A binder for this site must cover nonpolar side chains on a set of β-strands while satisfying the charges and backbone groups around them, since a polar group that gives up its water needs a new partner. The target is a bacterial BrnT family toxin, and the design is a 94-residue minibinder. All structures and binding effects described here are computed predictions, with no laboratory measurement behind them.

Target sequence: MEYGWDKNKAIANLSKHGVSFEEAKTVFDDPLYVDFYGPDHSFEEHRFILLGESVQGRLLFVPYMERNKGIRLISAREATAS

Starting design: NLINDILLESLRRILNLKIIYDEGLSDEIIKEYADKAEKAFKEGLKQVKNVSKKKKKLIAAIYKLLDMVKEDPGKIDEVAKEADKLAEEVKKNQ

Folding the sequences together gives this model.
Amino acid sequence: MEYGWDKNKAIANLSKHGVSFEEAKTVFDDPLYVDFYGPDHSFEEHRFILLGESVQGRLLFVPYMERNKGIRLISAREATAS
Amino acid sequence: NLINDILLESLRRILNLKIIYDEGLSDEIIKEYADKAEKAFKEGLKQVKNVSKKKKKLIAAIYKLLDMVKEDPGKIDEVAKEADKLAEEVKKNQ
């Protein structure tokens, strides 16, 4: 599985949310992960939201897109209890 | 202690369902996560032998909590409260 992302978005995401995209991609290794169709911003591309635990044990939301050669991470944040 | 680790892991995943519910996700997603949590619990239990009567009651209680969420995600507050109680019980008797 190939993972990619915009380096500037990864830096901003770490600053804003405290989640690196390196951690976020580990959610795909959670056997309990679920994904679901996110808001469609383009008829040519599908956005999904990945939900599951990272290798650090945090429950994360990870918006992503499928691309020709794999997965592109868009953002990542911790899911929080209310 | 293998059985306690399996119990606590399953209870933590049940508590994740409360977080998922509070984020406003659909019943379908909540039920899918709960189903995966039940399958992982069952798979983990295959490694355990000679389970005490007290631990058998905890196993049954965990299955019941997962079934409650799968039947009606709206019961999540009751489920999470009981899961917290059971997790503290497991920790106290380690």
């Amino acid at each position: 599985m190939e993972y990619g992302w915009d380096k500037n978005k990864a830096i901003a995401n770490l600053s804003k949310h405290g989640v690196s995209f390196e951690e976020a991609k580990t959610v795909f290794d959670d056997p309990l992960y679920v994904d679901f169709y996110g808001p469609d911003h383009s008829f040519e591309e599908h956005r999904f939201i990945l939900l599951g635990e990272s290798v650090q044990g945090r429950l994360l939301f990870v918006p992503y897109m499928e691309r020709n050669k794999g997965i592109r991470l868009i953002s990542a944040r911790e899911a929080t209890a209310s | 202690n293998l059985i306690n680790d399996i119990l606590l892991e399953s209870l933590r995943r049940i508590l994740n369902l409360k977080i998922i519910y509070d984020e406003g996700l659909s019943d379908e997603i909540i039920k899918e996560y709960a189903d995966k949590a039940e399958k992982a619990f069952k798979e983990g239990l295959k490694q355990v032998k000679n389970v005490s009567k007290k631990k058998k009651k905890l196993i049954a209680a965990i299955y019941k909590l997962l079934d409650m969420v799968k039947e009606d995600p709206g019961k999540i507050d009751e489920v999470a409260k009981e899961a917290d109680k059971l997790a503290e019980e497991v920790k106290k008797n380690q």

In the starting model, the binder's first helix lays I19 and I20 against a surface that includes target L51, L59 and A79. On the same helix, R12 and N16 engage target E53, R13 rests on target L32, and E23 pairs with target R77. The binder's loop residue L25 meets target F36 and F61. Its second helix brings I29, E32, Y33 and K36 against the target stretch from L32 to F36.

## Trial 1: K36F

With K36F, the binder comes out far behind the starting design in the prediction. The lysine lies against target L32 and hydrogen-bonds to the backbone of target Y33. Phenylalanine is bulkier and has no side-chain donor, and the variant cannot be placed reliably on the target. Either difference could be responsible.

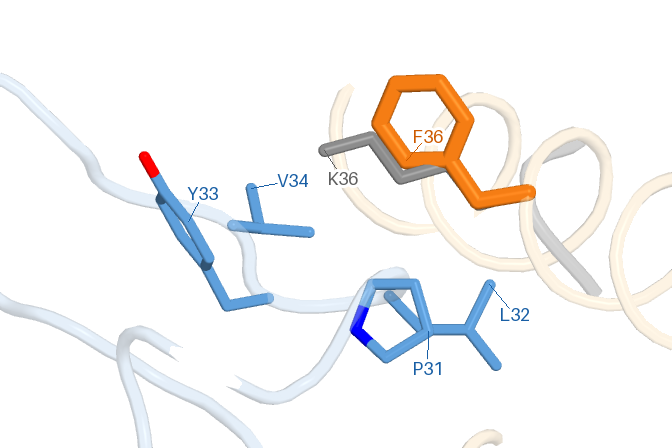
Binder mutation K36F, with the old side chain in gray, the new one in orange, and target P31, L32, Y33 and V34 in blue. These views use one predicted model apiece and draw its polar contacts as dashes; a bond that most other predictions lack is treated as absent in the text.

## Trial 2: R12M

R12M, in the first helix, is expected to give a weaker binder than the starting design. Arginine forms a salt bridge with target E53, whereas the uncharged methionine finds no lasting partner. Losing the charge pair is the likely cost.

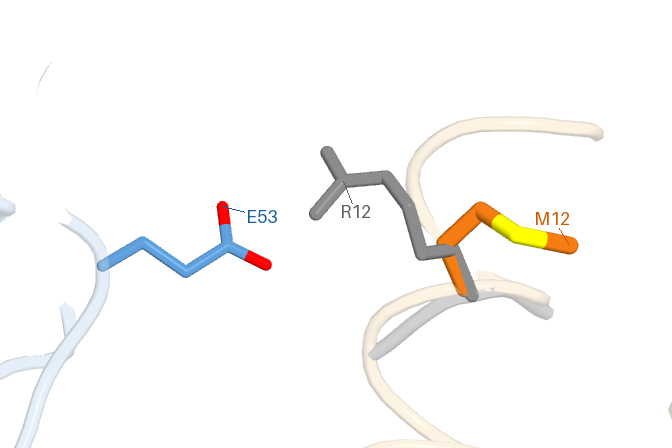
Binder mutation R12M beside target E53.

## Trial 3: K36I

The K36I variant comes out behind the starting design in the prediction. Isoleucine still touches target L32 but loses the hydrogen bond to the backbone of target Y33. Elsewhere, binder R13 gains salt bridges with target D30 and E53, which apparently do not make up the loss.

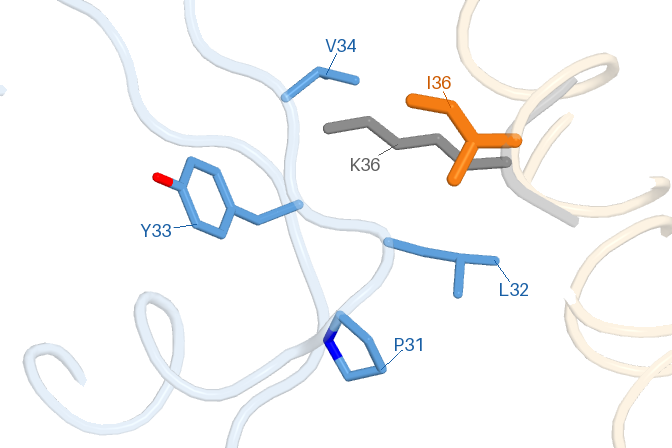
Binder mutation K36I with target P31, L32, Y33 and V34.

## Trial 4: Y33M

A much weaker binder than the starting design is expected from Y33M. The binder's tyrosine, on the second helix, rests against target L32, and with methionine the modelled binding mode becomes uncertain. A broad, rigid ring may support that leucine in a way a flexible chain cannot.

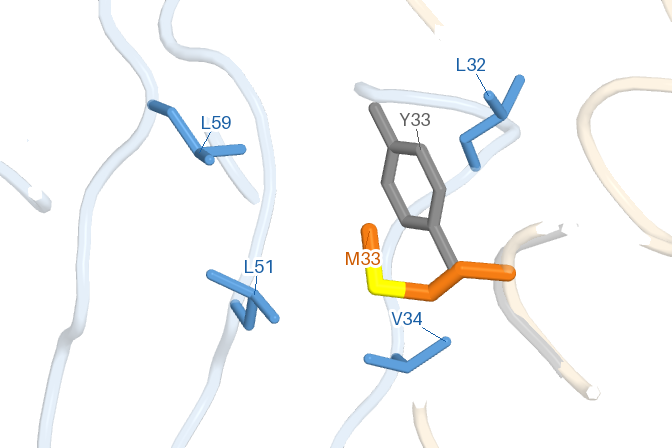
Binder mutation Y33M, overlaid on the earlier design's pose, with target L32, V34, L51 and L59.

## Trial 5: E9L

E9L comes out ahead in the prediction and is carried forward in the best design so far. Neither glutamate nor leucine at this first-helix position holds a contact with the target, so the interface does not explain the gain. Leucine favors helices and might stabilize the binder's own fold.

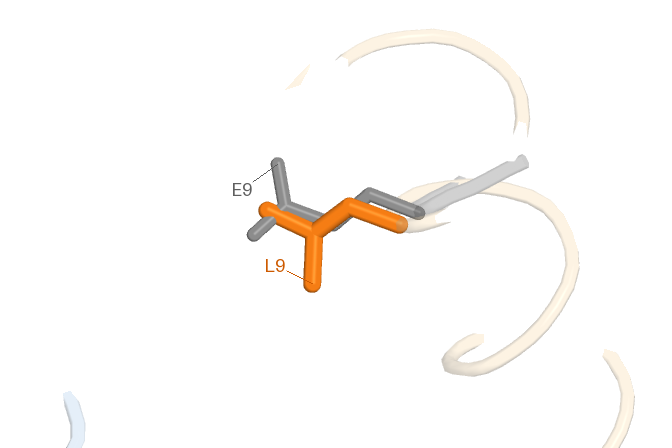
Binder mutation E9L, with no target residue near enough to draw.

## Trial 6: R12Y/L25M/K36F

Together, R12Y/L25M/K36F are expected to make a much weaker binder than the E9L design. No dependable complex emerges. The mutations remove the charge that pairs with target E53, alter the loop residue on target F36 and F61, and delete the donor to the backbone of target Y33. K36F could suffice, given trial 1, but the effects are not separated here.

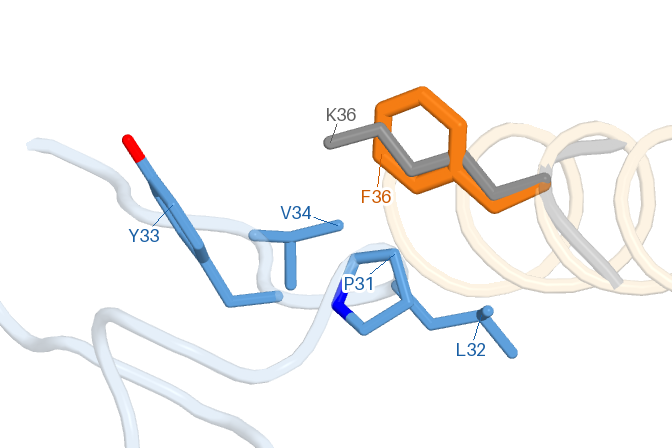
Binder mutation K36F, overlaid on the earlier design's pose, with target P31, L32, Y33 and V34.

## Trial 7: K36M

In the prediction, K36M falls far behind the best design so far. Methionine is unbranched like lysine and preserves the contact with target L32, but not the hydrogen bond to the backbone of target Y33. Phenylalanine, isoleucine and methionine differ in shape yet all lose ground, which suggests that lysine's amino group matters.

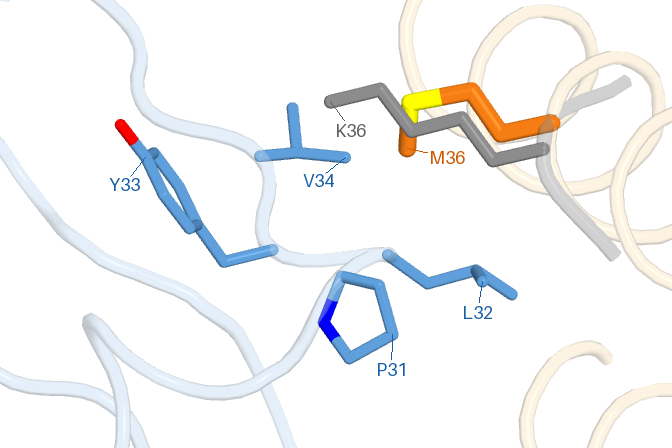
Binder mutation K36M beside target P31, L32, Y33 and V34.

## Trial 8: E23N/L25I/Y33E

The E23N/L25I/Y33E variant is expected to be a far weaker binder than the best design so far. Binder E23 normally pairs with target R77, hydrogen-bonds to the backbone of target T80, and touches target F61 and A79. Asparagine is shorter and neutral, while the other mutations reshape the loop side chain and replace the ring on target L32 with a charge. Each could contribute, and the variant's placement is too uncertain to show new contacts.

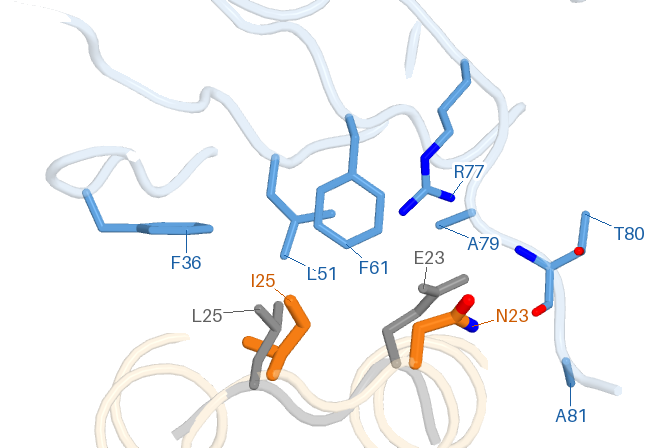
Binder mutations E23N/L25I, overlaid on the earlier design's pose, with target F36, L51, F61, R77, A79, T80 and A81.

## Trial 9: R13M/L25M/K36L

R13M/L25M/K36L leaves the binder far behind the best design so far in the prediction. Binder R13 and K36 both lean on target L32, so nonpolar replacements might seem suitable, yet no clear binding mode results. Loss of lysine's hydrogen bond is a plausible cause, though R13M and the loop mutation may share the blame.

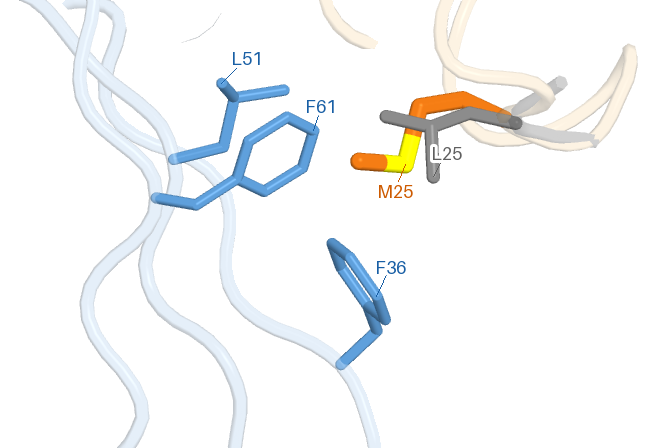
Binder mutation L25M, overlaid on the earlier design's pose, with target F36, L51 and F61.

## Trial 10: Q47K

Q47K comes out about level with the best design so far in the prediction and is not kept. Neither glutamine nor lysine at this second-helix position engages the target steadily, which fits the lack of effect.

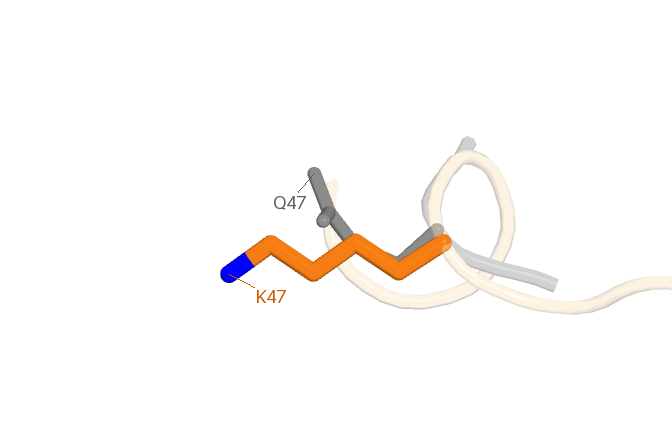
Binder mutation Q47K, with no target residue near enough to draw.

## Trial 11: I29M

With I29M, the design is expected to be a weaker binder than the best design so far. Both side chains reach target F36 from the second helix, so the contacts alone leave the difference unexplained. The stiffer, β-branched isoleucine may fit the ring at a smaller cost in flexibility.

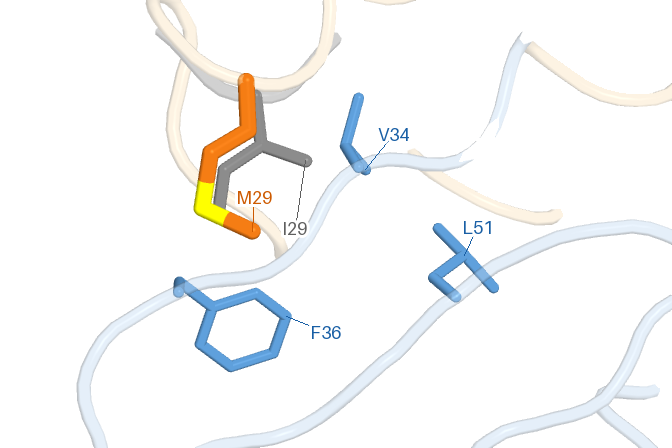
Binder mutation I29M with target V34, F36 and L51.

## Trial 12: E23K/L25A/Y33R

The prediction puts E23K/L25A/Y33R far behind the best design so far. The variant has no well-defined position on the target, but the old contacts suggest reasons. Lysine reverses the charge facing target R77, alanine offers little surface to target F36 and F61, and arginine replaces the ring on target L32.

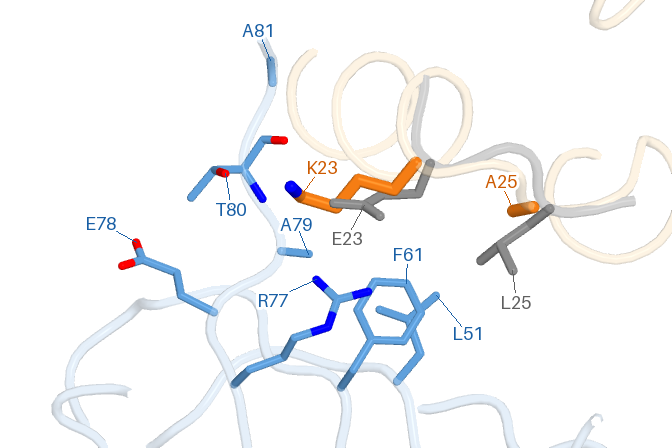
Binder mutations E23K/L25A, overlaid on the earlier design's pose, with target L51, F61, R77, E78, A79, T80 and A81.

## Trial 13: I19V/Y21K/L25V

I19V/Y21K/L25V is expected to give a stronger binder, and all three mutations join E9L in the best design so far. Binder V19 keeps isoleucine's contacts with target L59, A79 and T80 and also meets A81. Binder V25 stays on target F61 but leaves F36, while position 21 has no stable target contact before or after.

Nearby, binder I20 gains contact with target L59, and binder I29 with target V34. The smaller valines may let the helices settle more closely against the strands, although no single mutation can be credited.

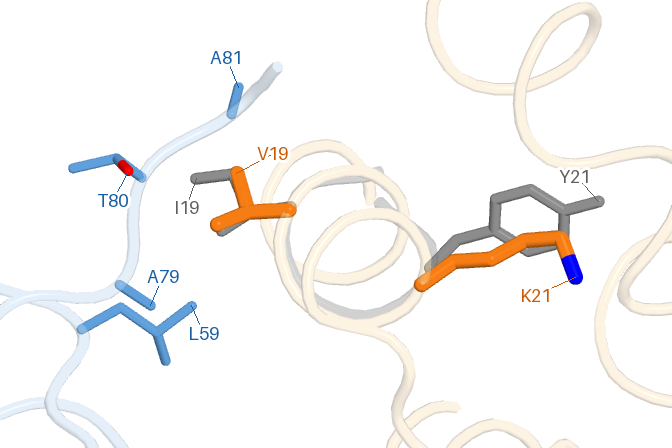
Binder mutations I19V/Y21K with target L59, A79, T80 and A81.

## Trial 14: R13E/N16D/D22V

Against the updated best design so far, R13E/N16D/D22V comes out far behind in the prediction. Beforehand, binder R13 touches target L32, binder N16 hydrogen-bonds to target E53 and touches L59, and binder D22 only grazes target A81 and S82. The variant cannot be positioned with confidence. Its new carboxylates may be repelled by target D30 and E53, and aspartate lacks asparagine's donor group.

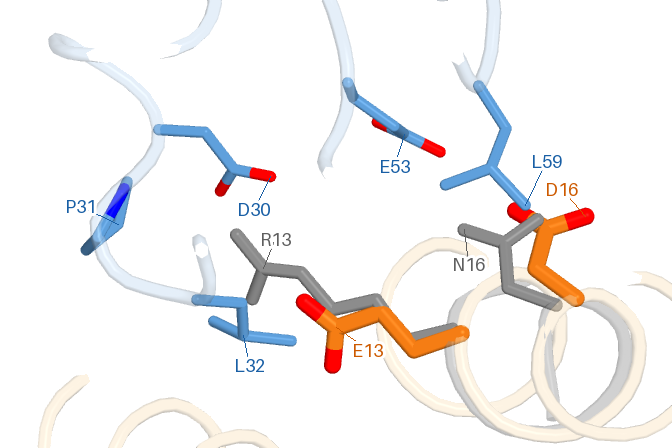
Binder mutations R13E/N16D, overlaid on the earlier design's pose, with target D30, P31, L32, E53 and L59.

## Trial 15: R13L/K36D/A37V

R13L/K36D/A37V yields what is expected to be a much weaker binder than the best design so far. All three original residues border target L32, though A37 only brushes it, and the altered complex is poorly defined. Aspartate is short and cannot donate lysine's backbone hydrogen bond, a likely liability that this combination does not isolate.

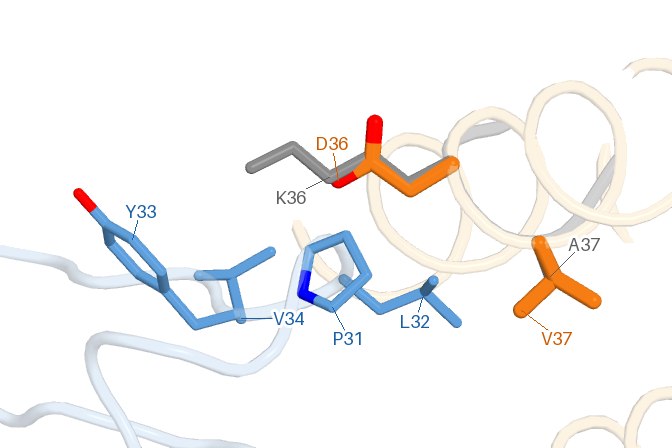
Binder mutations K36D/A37V, overlaid on the earlier design's pose, with target P31, L32, Y33 and V34.

## Trial 16: I20T/K36E/A37G

With I20T/K36E/A37G, the binder lands far behind the best design so far in the prediction, and no reliable arrangement is found. Threonine brings a hydroxyl to the position covering target L51 and L59, glutamate removes the donor to the backbone of target Y33, and glycine tends to loosen helices. Any of these could contribute.

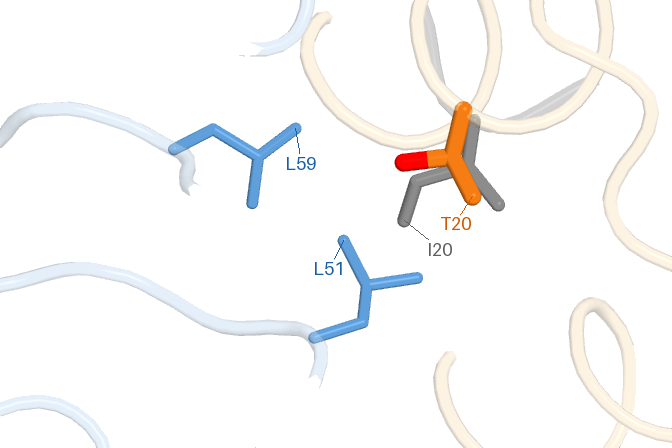
Binder mutation I20T, overlaid on the earlier design's pose, with target L51 and L59.

## Trial 17: A37M

A37M is expected to make a weaker binder than the best design so far. Methionine, like alanine, only skims target L32, and binder K36 gains a contact with target V34. These contacts do not account for the decline. The larger side chain may be awkward to accommodate within the binder.

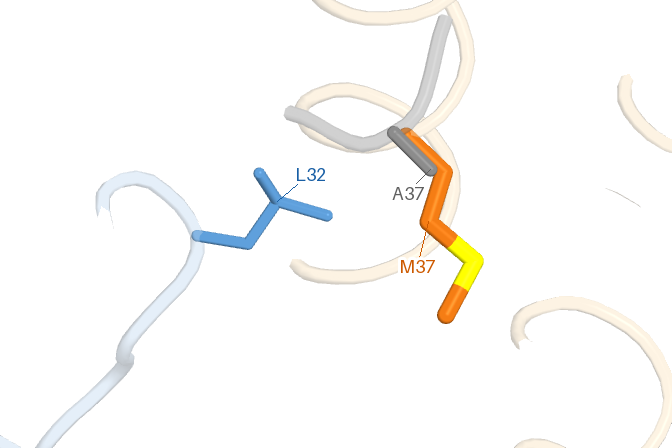
Binder mutation A37M beside target L32.

## Trial 18: N16I/V19L/I20F

The first-helix combination N16I/V19L/I20F comes out far behind the best design so far in the prediction. Binder I16 touches target E53 and L59 but loses the hydrogen bond to E53. Binder L19 retains target L59 while giving up A79, T80 and A81, and binder F20 stays on target L51 and L59.

Binder R12 gains a hydrogen bond to the backbone of target G57, and binder V25 reaches target L51. These gains seem outweighed by the lost hydrogen bond and loop packing, though the mutations' separate shares are unknown.

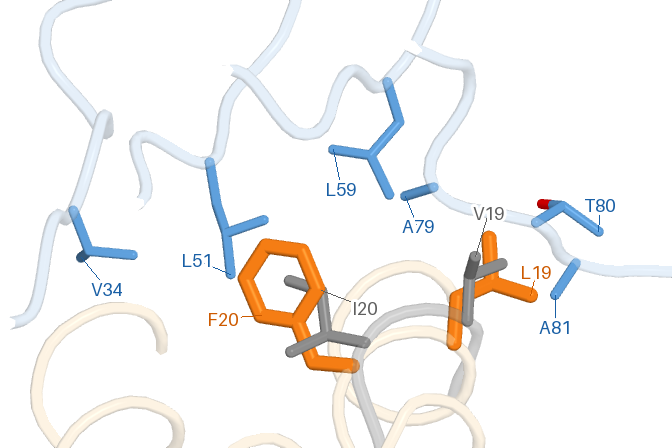
Binder mutations V19L/I20F with target V34, L51, L59, A79, T80 and A81.

## What the predictions favor

The best design overall carries E9L/I19V/Y21K/L25V. It comes out far ahead of the starting design in the prediction, and its interface is modelled with moderate confidence.

Final design: NLINDILLLSLRRILNLKVIKDEGVSDEIIKEYADKAEKAFKEGLKQVKNVSKKKKKLIAAIYKLLDMVKEDPGKIDEVAKEADKLAEEVKKNQ

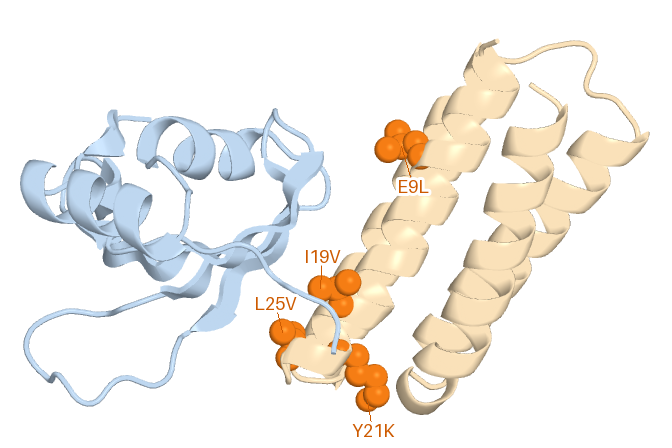
The final complex, with the target in pale blue, the binder in pale orange, and side chains that differ from the start as orange spheres.

The predictions favor compact, branched nonpolar side chains at the center of the interface. Binder V19 and I20 between them cover target L51, L59 and the A79 to A81 loop, binder V25 meets target F61, and binder I29 lies on target V34 and F36. An aromatic ring at binder position 33 appears to suit target L32. Leucine is preferred to glutamate at binder position 9, despite having no steady target contact.

Around this center, the predictions favor matched polar groups. Single mutations support binder K36, which bonds to the backbone of target Y33, and binder R12, which pairs with target E53. Keeping binder N16 for target E53, and binder E23 for target R77 and the T80 backbone, also looks sensible, although that evidence comes only from combined mutations.

The predictions disfavor trading these polar partners for nonpolar ones, above all at binder position 36, and placing methionine at 29, 33 or 37. Less directly, they argue against like charges facing target E53 or R77 and against added bulk in the middle of the first helix's contact face.